Antibody variants against the FAD-binding domain of maize nitrate reductase

An arginine projecting from a β-strand was the most distinctive residue of the site examined here, on the FAD-binding FR-type domain of nitrate reductase [NADH] 1 from Zea mays. The site also held other basic side chains, small hydrophobic residues and a tyrosine. The binder was an antibody Fv, with residues numbered sequentially along each chain. All structures and binding outcomes were computed rather than measured.

Target sequence: REKIHCRLVGKKELSRDVRLFRFSLPSPDQVLGLPIGKHIFVCASIEGKLCMRAYTPTSMVDEIGHFDLLVKVYFKNEHPKFPNGGLMTQYLDSLPVGSYIDVKGPLGHVEYT

Starting design: VH: QVQLQESGPGLVKPSETLSLTCTVSGFNVGDYFLHWVRQAPGKGLEWLGVIAQLGANDYNTPFTSRLTISVDTSKNQFSLKLSSVTAADTAVYYCAREDRVYFDHWGQGTLVTVSS VL: EIVLTQSPDFQSVTPKEKVTITCRASQSVDSLLHWYQQKPDQSPKLLIKHAKTLESGIPSRFSGSGSGTDFTLTINSLEAEDAATYYCQQNYIGHATFGQGTKLEIK

In silico complex, binder last:
């Protein structure tokens, strides 16, 4: 599926290491259309390498113009077995509001009403 | 019709906190990126910061320790507090709405003078 | 931080002349560069969005061009009411930033 370019429009710190990220879809009238039990891929170039990670949005599939991700951030040097933590989750936590990410399917069809 | 209007004291003493409110109409404050921009007399526009959905904010680097931007969705307002002010903070302060990337509506501006 | 550098800082112009103002970005902002007009004692007003798109209600003598790092605002056949300060702005990469401004005065 084609990548879509989604903008970080909201962020809430729910705890020390849990964030709610809200991303806008390319059109304010668009829906994500993700079937129950499916996920999206967040794509980013981090430290010169293409990274992809699967996320299941926590927003309702019929929410218009946006989707939400609930993400636990895995910081460096907090778990002895994983000293570098989670690369993608730290990247997402570092993004200023207004930044863009790339998202790939499986996405539902875009609904225009 | 979209409107934004700044309000607050026009005179603030050095070392105190500058506090301004932007009251908006014609849209819901929680649905847009909302910005504060200032302009010192005779100078250019300086971006201060933004508040986004879910209370997230981002501040221009020189202001990260002194600036707070917050929103009150029940009053359809957002506000600015700038602590420890000096004469260098004397400026006209604008609130502005972002339509996806560009600032399509601005308040009329309010002059705040920092003086003893 | 994206630095926007305008040229010139100031220009004294004669009505009906063609005026060109430039804005150079320190790195590419694609086409996401916007222009604002600020008349004395007024708030800024959006003129051009996305480098080239004229905002509704803005006279057709204003136009914008460019992409990437080099952008131009053109006023074709200047009017007396165009005496103002003009700012370019980006809000695509990192914090929003403005150019330093270009002041136009009428001779």
């Amino acid at each position: 599926r084609e990548k879509i370019h989604c903008r970080l429009v909201g962020k809430k710190e729910l705890s020390r290491d849990v964030r709610l990220f809200r991303f806008s879809l390319p059109s304010p009238d668009q829906v994500l259309g993700l079937p129950i039990g499916k996920h999206i891929f967040v794509c980013a170039s981090i430290e010169g390498k293409l990274c992809m990670r699967a996320y299941t949005p926590t927003s309702m599939v019929d929410e218009i113009g946006h989707f939400d991700l609930l993400v636990k951030v895995y910081f460096k040097n907090e778990h002895p077995k994983f000293p570098n933590g989670g690369l993608m989750t730290q990247y997402l936590d570092s993004l200023p509001v207004g930044s863009y990410i790339d998202v790939k399917g499986p996405l539902g069809h875009v609904e225009y009403t | 019709q979209v409107q934004l209007q700044e309000s607050g004291p026009g005179l603030v003493k050095p070392s105190e906190t500058l506090s301004l409110t932007c009251t908006v109409s014609g849209f819901n404050v929680g649905d847009y990126f909302l910005h504060w921009v200032r302009q010192a007399p005779g100078k250019g526009l300086e971006w201060l910061g933004v508040i986004a959905q879910l209370g997230a904010n981002d501040y221009n680097t020189p202001f990260t320790s002194r600036l707070t931007i917050s929103v009150d969705t029940s009053k359809n307002q957002f506000s600015l507090k700038l602590s420890s002010v000096t004469a260098a903070d004397t400026a006209v302060y604008y609130c502005a709405r972002e339509d996806r990337v560009y600032f399509d509506h601005w308040g009329q501006g309010t002059l705040v003078t920092v003086s003893s | 931080e994206i630095v926007l550098t305008q040229s010139p800082d100031f220009q004294s112009v004669t009505p009906k002349e063609k005026v060109t103002i430039t804005c150079r970005a320190s790195q590419s902002v694609d086409s996401l560069l916007h222009w604002y007009q600020q008349k004395p004692d007024q708030s800024p007003k959006l003129l051009i969005k996305h480098a080239k798109t004229l905002e509704s209600g803005i006279p057709s003598r204003f136009s914008g061009s460019g992409s990437g790092t080099d952008f131009t605002l053109t006023i074709n056949s200047l009017e007396a009411e165009d005496a103002a300060t003009y700012y370019c702005q980006q809000n695509y990469i990192g914090h929003a930033t403005f150019g330093q401004g270009t002041k136009l005065e009428i001779k």

The first step, heavy-chain L54E, was predicted to weaken binding greatly. In CDR-H2, the leucine had rested against target G10, L20 and R22, whereas the glutamate variant could not be placed reliably. Despite the basic residues nearby, this patch probably disfavored burying a charge. The starting design was kept.

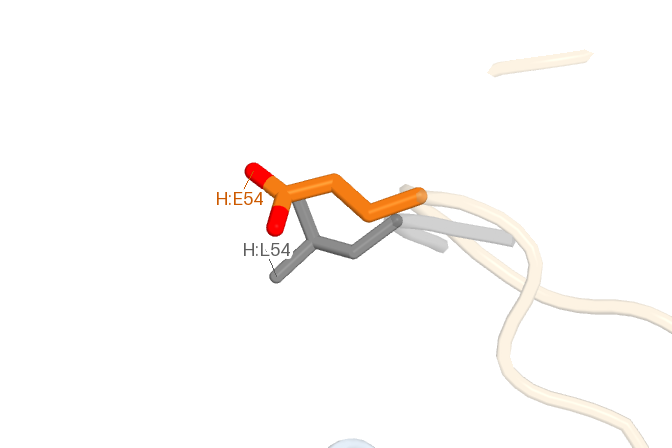
Heavy-chain L54E is shown with the old binder laid onto the new pose, the old side chain gray and the new one orange, with no target residue (blue in other close-ups) near enough to draw. Each close-up shows one of several predicted models, with close polar atoms joined by dashes; some don't hold up in repeat predictions, and the text doesn't count them.

With heavy-chain L54F, predicted affinity rose. Phenylalanine kept the leucine's contacts and also reached target K11 and K12. Its broad ring plausibly covered more of the surface left open by glycine and lined by the aliphatic stems of lysine and arginine. This became the best design so far.

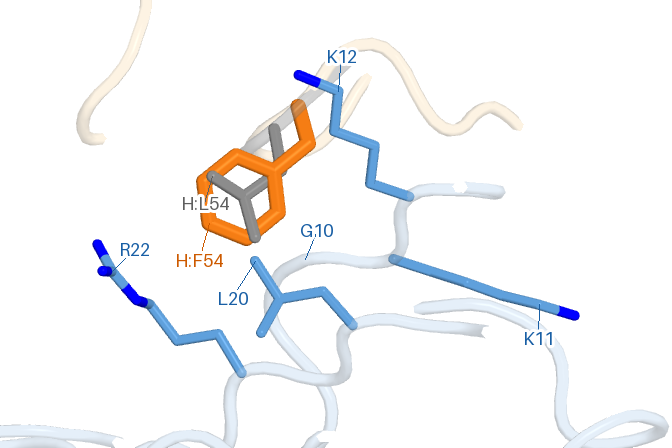
Heavy-chain L54F is shown with target G10, K11, K12, L20 and R22.

The next step combined heavy-chain F33L and V101N with light-chain L32Y and I93K, and was superior by the score. In CDR-H1, heavy-chain L33 retained the phenylalanine's contacts with target R7 and V9 but gave up V97 and G98. In CDR-H3, where valine had only grazed target R7 and Y100, heavy-chain N101 hydrogen-bonded to Y100. Light-chain Y32 in CDR-L1 lay against the same tyrosine, and light-chain K93 in CDR-L3 brushed target P96, G98 and S99; neither position had made a lasting contact before.

Elsewhere, light-chain N91 gained a hydrogen bond to target R7, and light-chain Y92 left target Y100. Closer engagement of that target tyrosine may have contributed, but no single substitution could be credited. All four were carried forward.

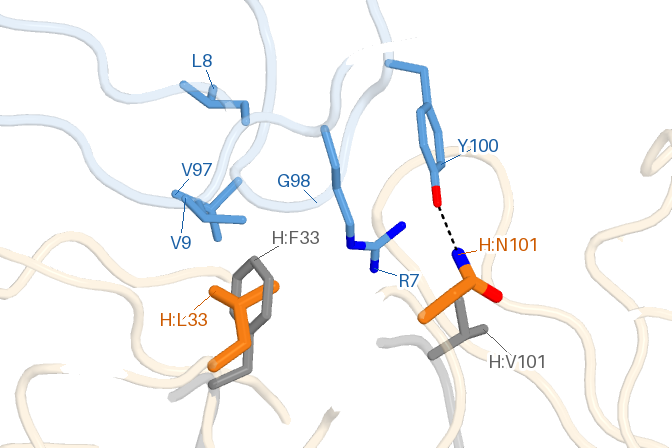
Heavy-chain F33L and V101N are shown with target R7, L8, V9, V97, G98 and Y100.

Heavy-chain Q53E, in CDR-H2, left predicted affinity about level. The glutamine had formed backbone hydrogen bonds with target V9 and K11, leaned on V9 and hydrogen-bonded to R22. Glutamate made a salt bridge with R22 but lost the backbone bond to K11, while light-chain Y92 returned to target Y100. These changes may have cancelled out, and glutamine stayed.

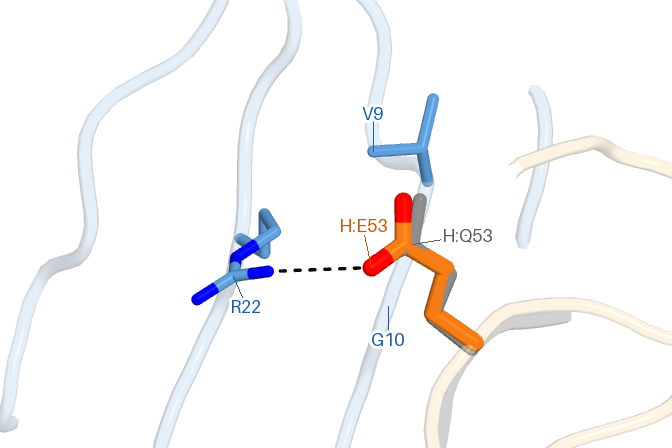
Heavy-chain Q53E appears beside target V9, G10 and R22.

Heavy-chain F54Y was expected neither to help nor to hurt. Tyrosine covered the same patch as phenylalanine and added a hydrogen bond to target R22, while heavy-chain R100 gained bonds to the backbone of target L25 and G65. The ring itself seemed to be what mattered, and phenylalanine was retained.

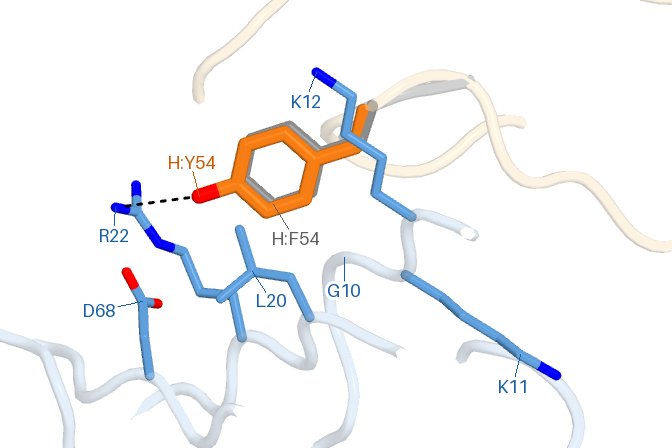
Heavy-chain F54Y appears with target G10, K11, K12, L20, R22 and D68.

Light-chain G94H, in CDR-L3, was roughly equivalent by the score. Glycine had skimmed target V97, G98 and S99, whereas histidine settled against P96 and G98. Heavy-chain D58 also met target P96, and heavy-chain R100 bonded to the backbone of target G65. The added contact brought no evident benefit, and the substitution was set aside.

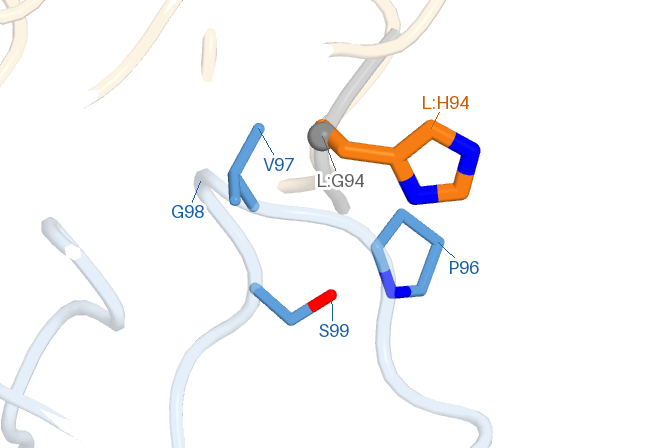
Light-chain G94H is drawn with target P96, V97, G98 and S99.

Heavy-chain N57T was predicted to strengthen binding. Both residues at this CDR-H2 position made only glancing contact with target V97, so the contacts did not explain the gain. The threonine variant became the best design so far.

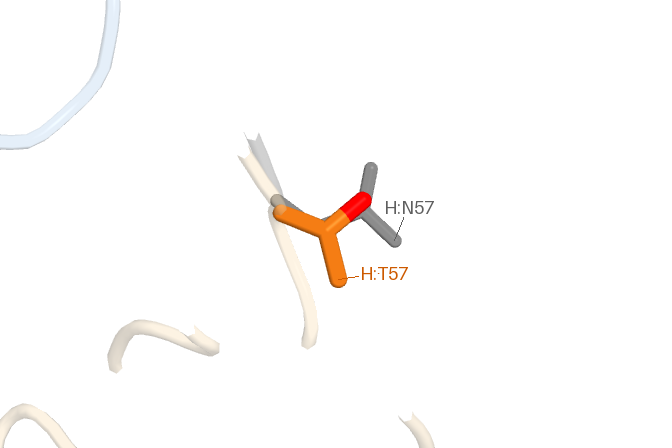
Heavy-chain N57T is shown with no target residue close enough to draw.

Predicted affinity hardly moved with heavy-chain Q53K. Lysine preserved the backbone bonds to target V9 and K11 and lay against R22 despite their like charges, giving up glutamine's hydrogen bond there. Heavy-chain D58 gained contact with target P96, and heavy-chain R100 with target L25 and Y100. Together with the glutamate result, this suggested that charge mattered little here. Lysine was not adopted.

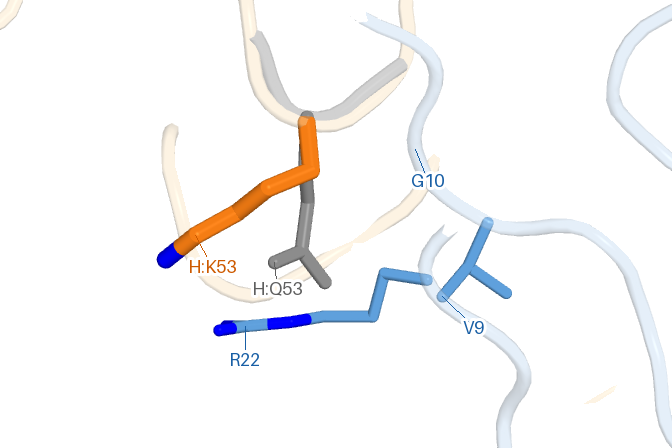
Heavy-chain Q53K is drawn with target V9, G10 and R22.

Heavy-chain A52G made no appreciable difference to the score. The CDR-H2 alanine had sat against target V97, while glycine scarcely reached V9 and V97, and heavy-chain Q53 lost its backbone bond to target K11. New contacts from heavy-chain A56, D58 and E98 to target V97, P96 and R7, respectively, may have compensated. Alanine remained.

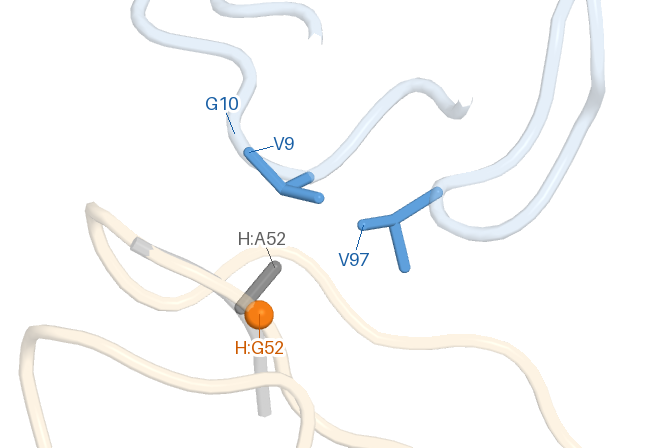
Heavy-chain A52G appears with target V9, G10 and V97.

For light-chain N91Y, predicted binding was essentially unchanged. This CDR-L3 position exchanged its hydrogen bonds to target R7 for packing against that arginine and a hydrogen bond to the backbone of target V97. Heavy-chain N101 also came against target R7. The trade appeared even, and asparagine was kept.

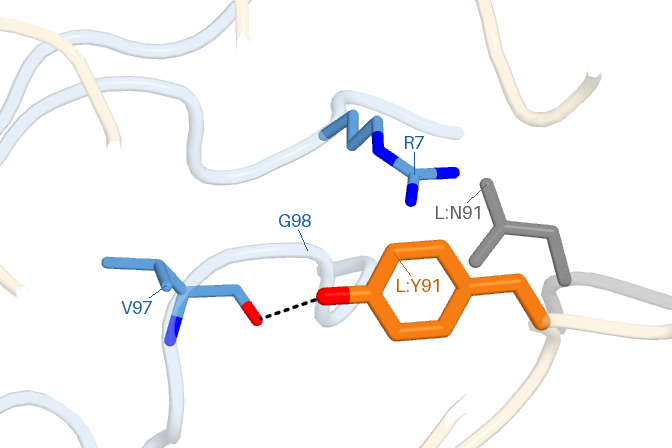
Light-chain N91Y is shown beside target R7, V97 and G98.

Light-chain K93L was expected to have little effect. Lysine had lightly touched target P96, G98 and S99, and leucine was similarly marginal at P96 and S99. The position probably lay too far toward the rim to distinguish them, and lysine stayed.

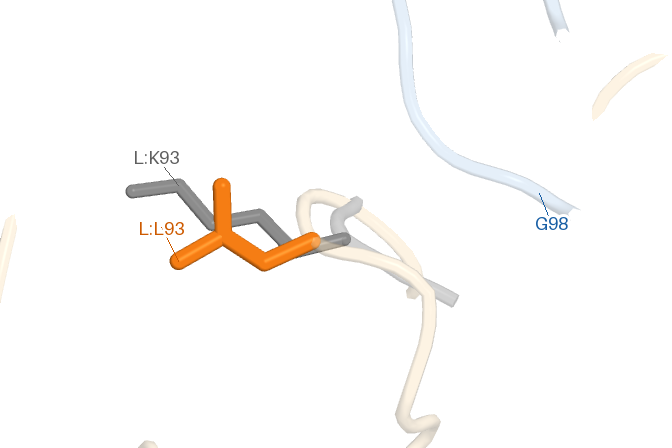
Light-chain K93L is drawn with target G98.

Predicted affinity fell sharply with heavy-chain L33Y. Leucine had been in contact with target V9, and the tyrosine variant yielded no dependable binding arrangement. Because phenylalanine had been accommodated here in earlier designs, the ring alone was an unlikely cause; the added hydroxyl may have lacked room or a partner. The substitution was discarded.

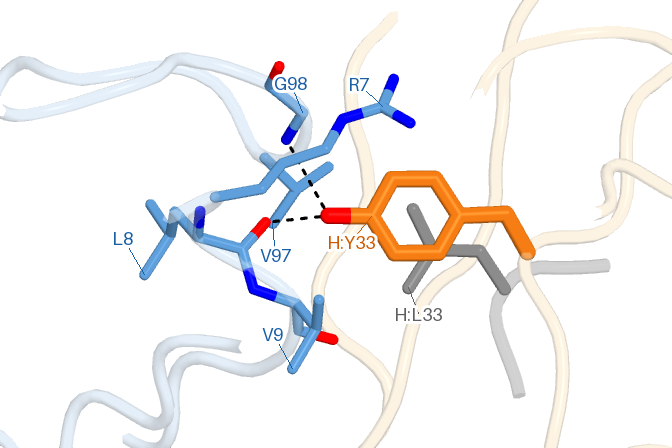
Heavy-chain L33Y appears with target R7, L8, V9, V97 and G98.

Heavy-chain Q53T was inferior by the score. Threonine kept the backbone pairing and added a hydrogen bond to the backbone of target V9, while heavy-chain D58 met target P96. However, the packing against V9 and the bond to target R22 disappeared. Glutamine, glutamate and lysine had all reached R22, so the branched threonine was perhaps too short. Glutamine was retained.

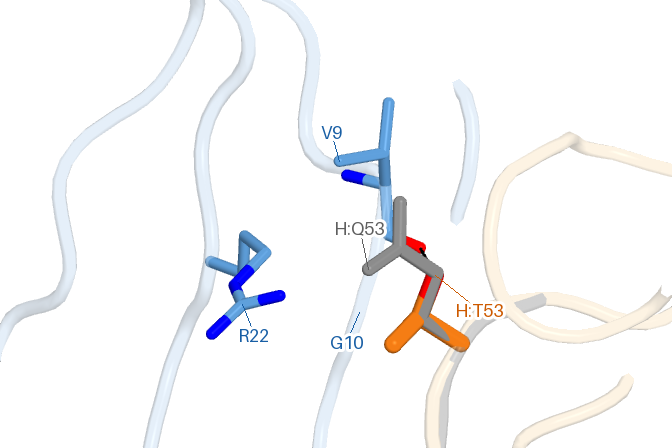
Heavy-chain Q53T is shown with target V9, G10 and R22.

A step joining heavy-chain L33D and Q53N with light-chain Y32L and K93L was expected to hurt severely. The replaced residues had engaged target V9, K11, R22 and Y100, and no trustworthy complex emerged without them. Placing aspartate beside the hydrophobic V9 was one plausible cost, although the effects could not be separated. None was carried forward.

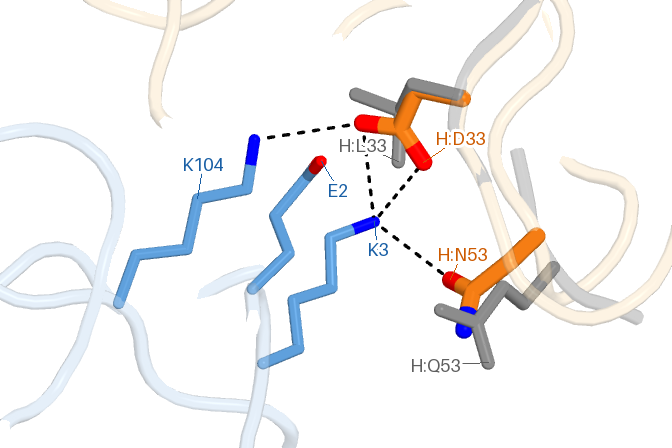
Heavy-chain Q53N and L33D are shown with target E2, K3 and K104, with the old binder laid onto the new pose.

Heavy-chain Q53W and F54I, together with light-chain Y32L and N91Y, were predicted to weaken binding greatly. The old residues had contacted the target stretch from V9 to K12, along with R7, L20, R22 and Y100, and the variant's placement was too uncertain to assign new contacts. Light-chain N91Y had been neutral alone, which pointed toward the other substitutions or their combination. The best design so far stood.

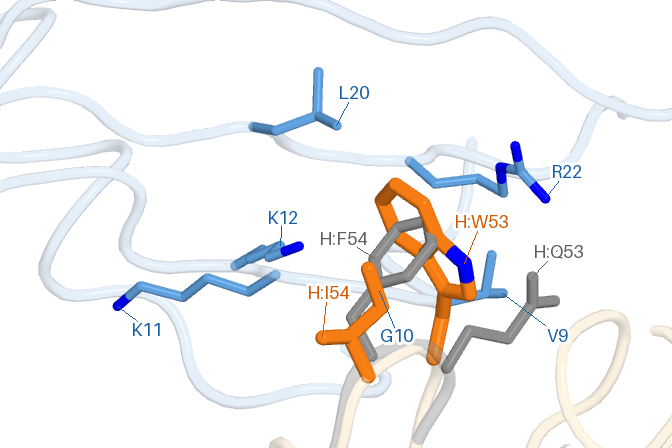
Heavy-chain Q53W and F54I appear with target V9, G10, K11, K12, L20 and R22.

Heavy-chain E98D was superior by the score and was adopted. In CDR-H3, aspartate maintained glutamate's salt bridge with target R7, while light-chain N91 lost its hydrogen bonds to that arginine. The shorter acid may have held the charge pair with less flexibility, but the contacts alone did not account for the gain.

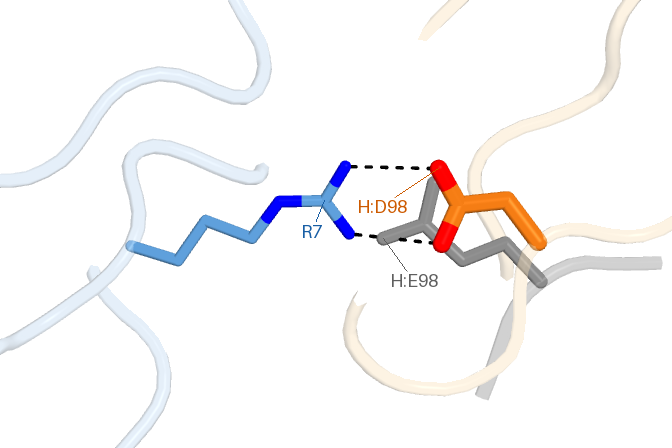
Heavy-chain E98D is drawn with target R7.

This variant was the best overall, with predicted binding far stronger than that of the starting design. It carried heavy-chain F33L, L54F, N57T, E98D and V101N, and light-chain L32Y and I93K.

Final design: VH: QVQLQESGPGLVKPSETLSLTCTVSGFNVGDYLLHWVRQAPGKGLEWLGVIAQFGATDYNTPFTSRLTISVDTSKNQFSLKLSSVTAADTAVYYCARDDRNYFDHWGQGTLVTVSS VL: EIVLTQSPDFQSVTPKEKVTITCRASQSVDSYLHWYQQKPDQSPKLLIKHAKTLESGIPSRFSGSGSGTDFTLTINSLEAEDAATYYCQQNYKGHATFGQGTKLEIK

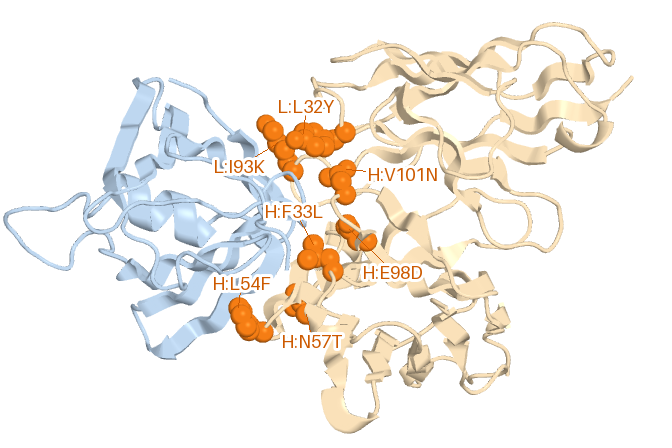
The whole final complex is shown with the target pale blue, the binder pale orange and the side chains that differ from the start as orange spheres.

The predictions favored an interface built on CDR-H2, with an aromatic ring at heavy-chain 54 over target G10, K11, K12, L20 and R22. Beside it, heavy-chain 53 paired with the target backbone and appeared to need a long, flexible side chain reaching R22. The favored design also set leucine at heavy-chain 33 against target V9, a small residue at heavy-chain 52 near target V97, and aspartate at heavy-chain 98 opposite target R7. Heavy-chain N101 and light-chain Y32 supplied a hydrogen bond and an aromatic contact to target Y100, although neither was tested alone, and threonine was preferred at heavy-chain 57 for no clear structural reason. Extra contact from CDR-L3 offered little. The substitutions that the predictions most clearly advised against were all in the heavy chain: glutamate at 54, tyrosine at 33 and, less severely, threonine at 53.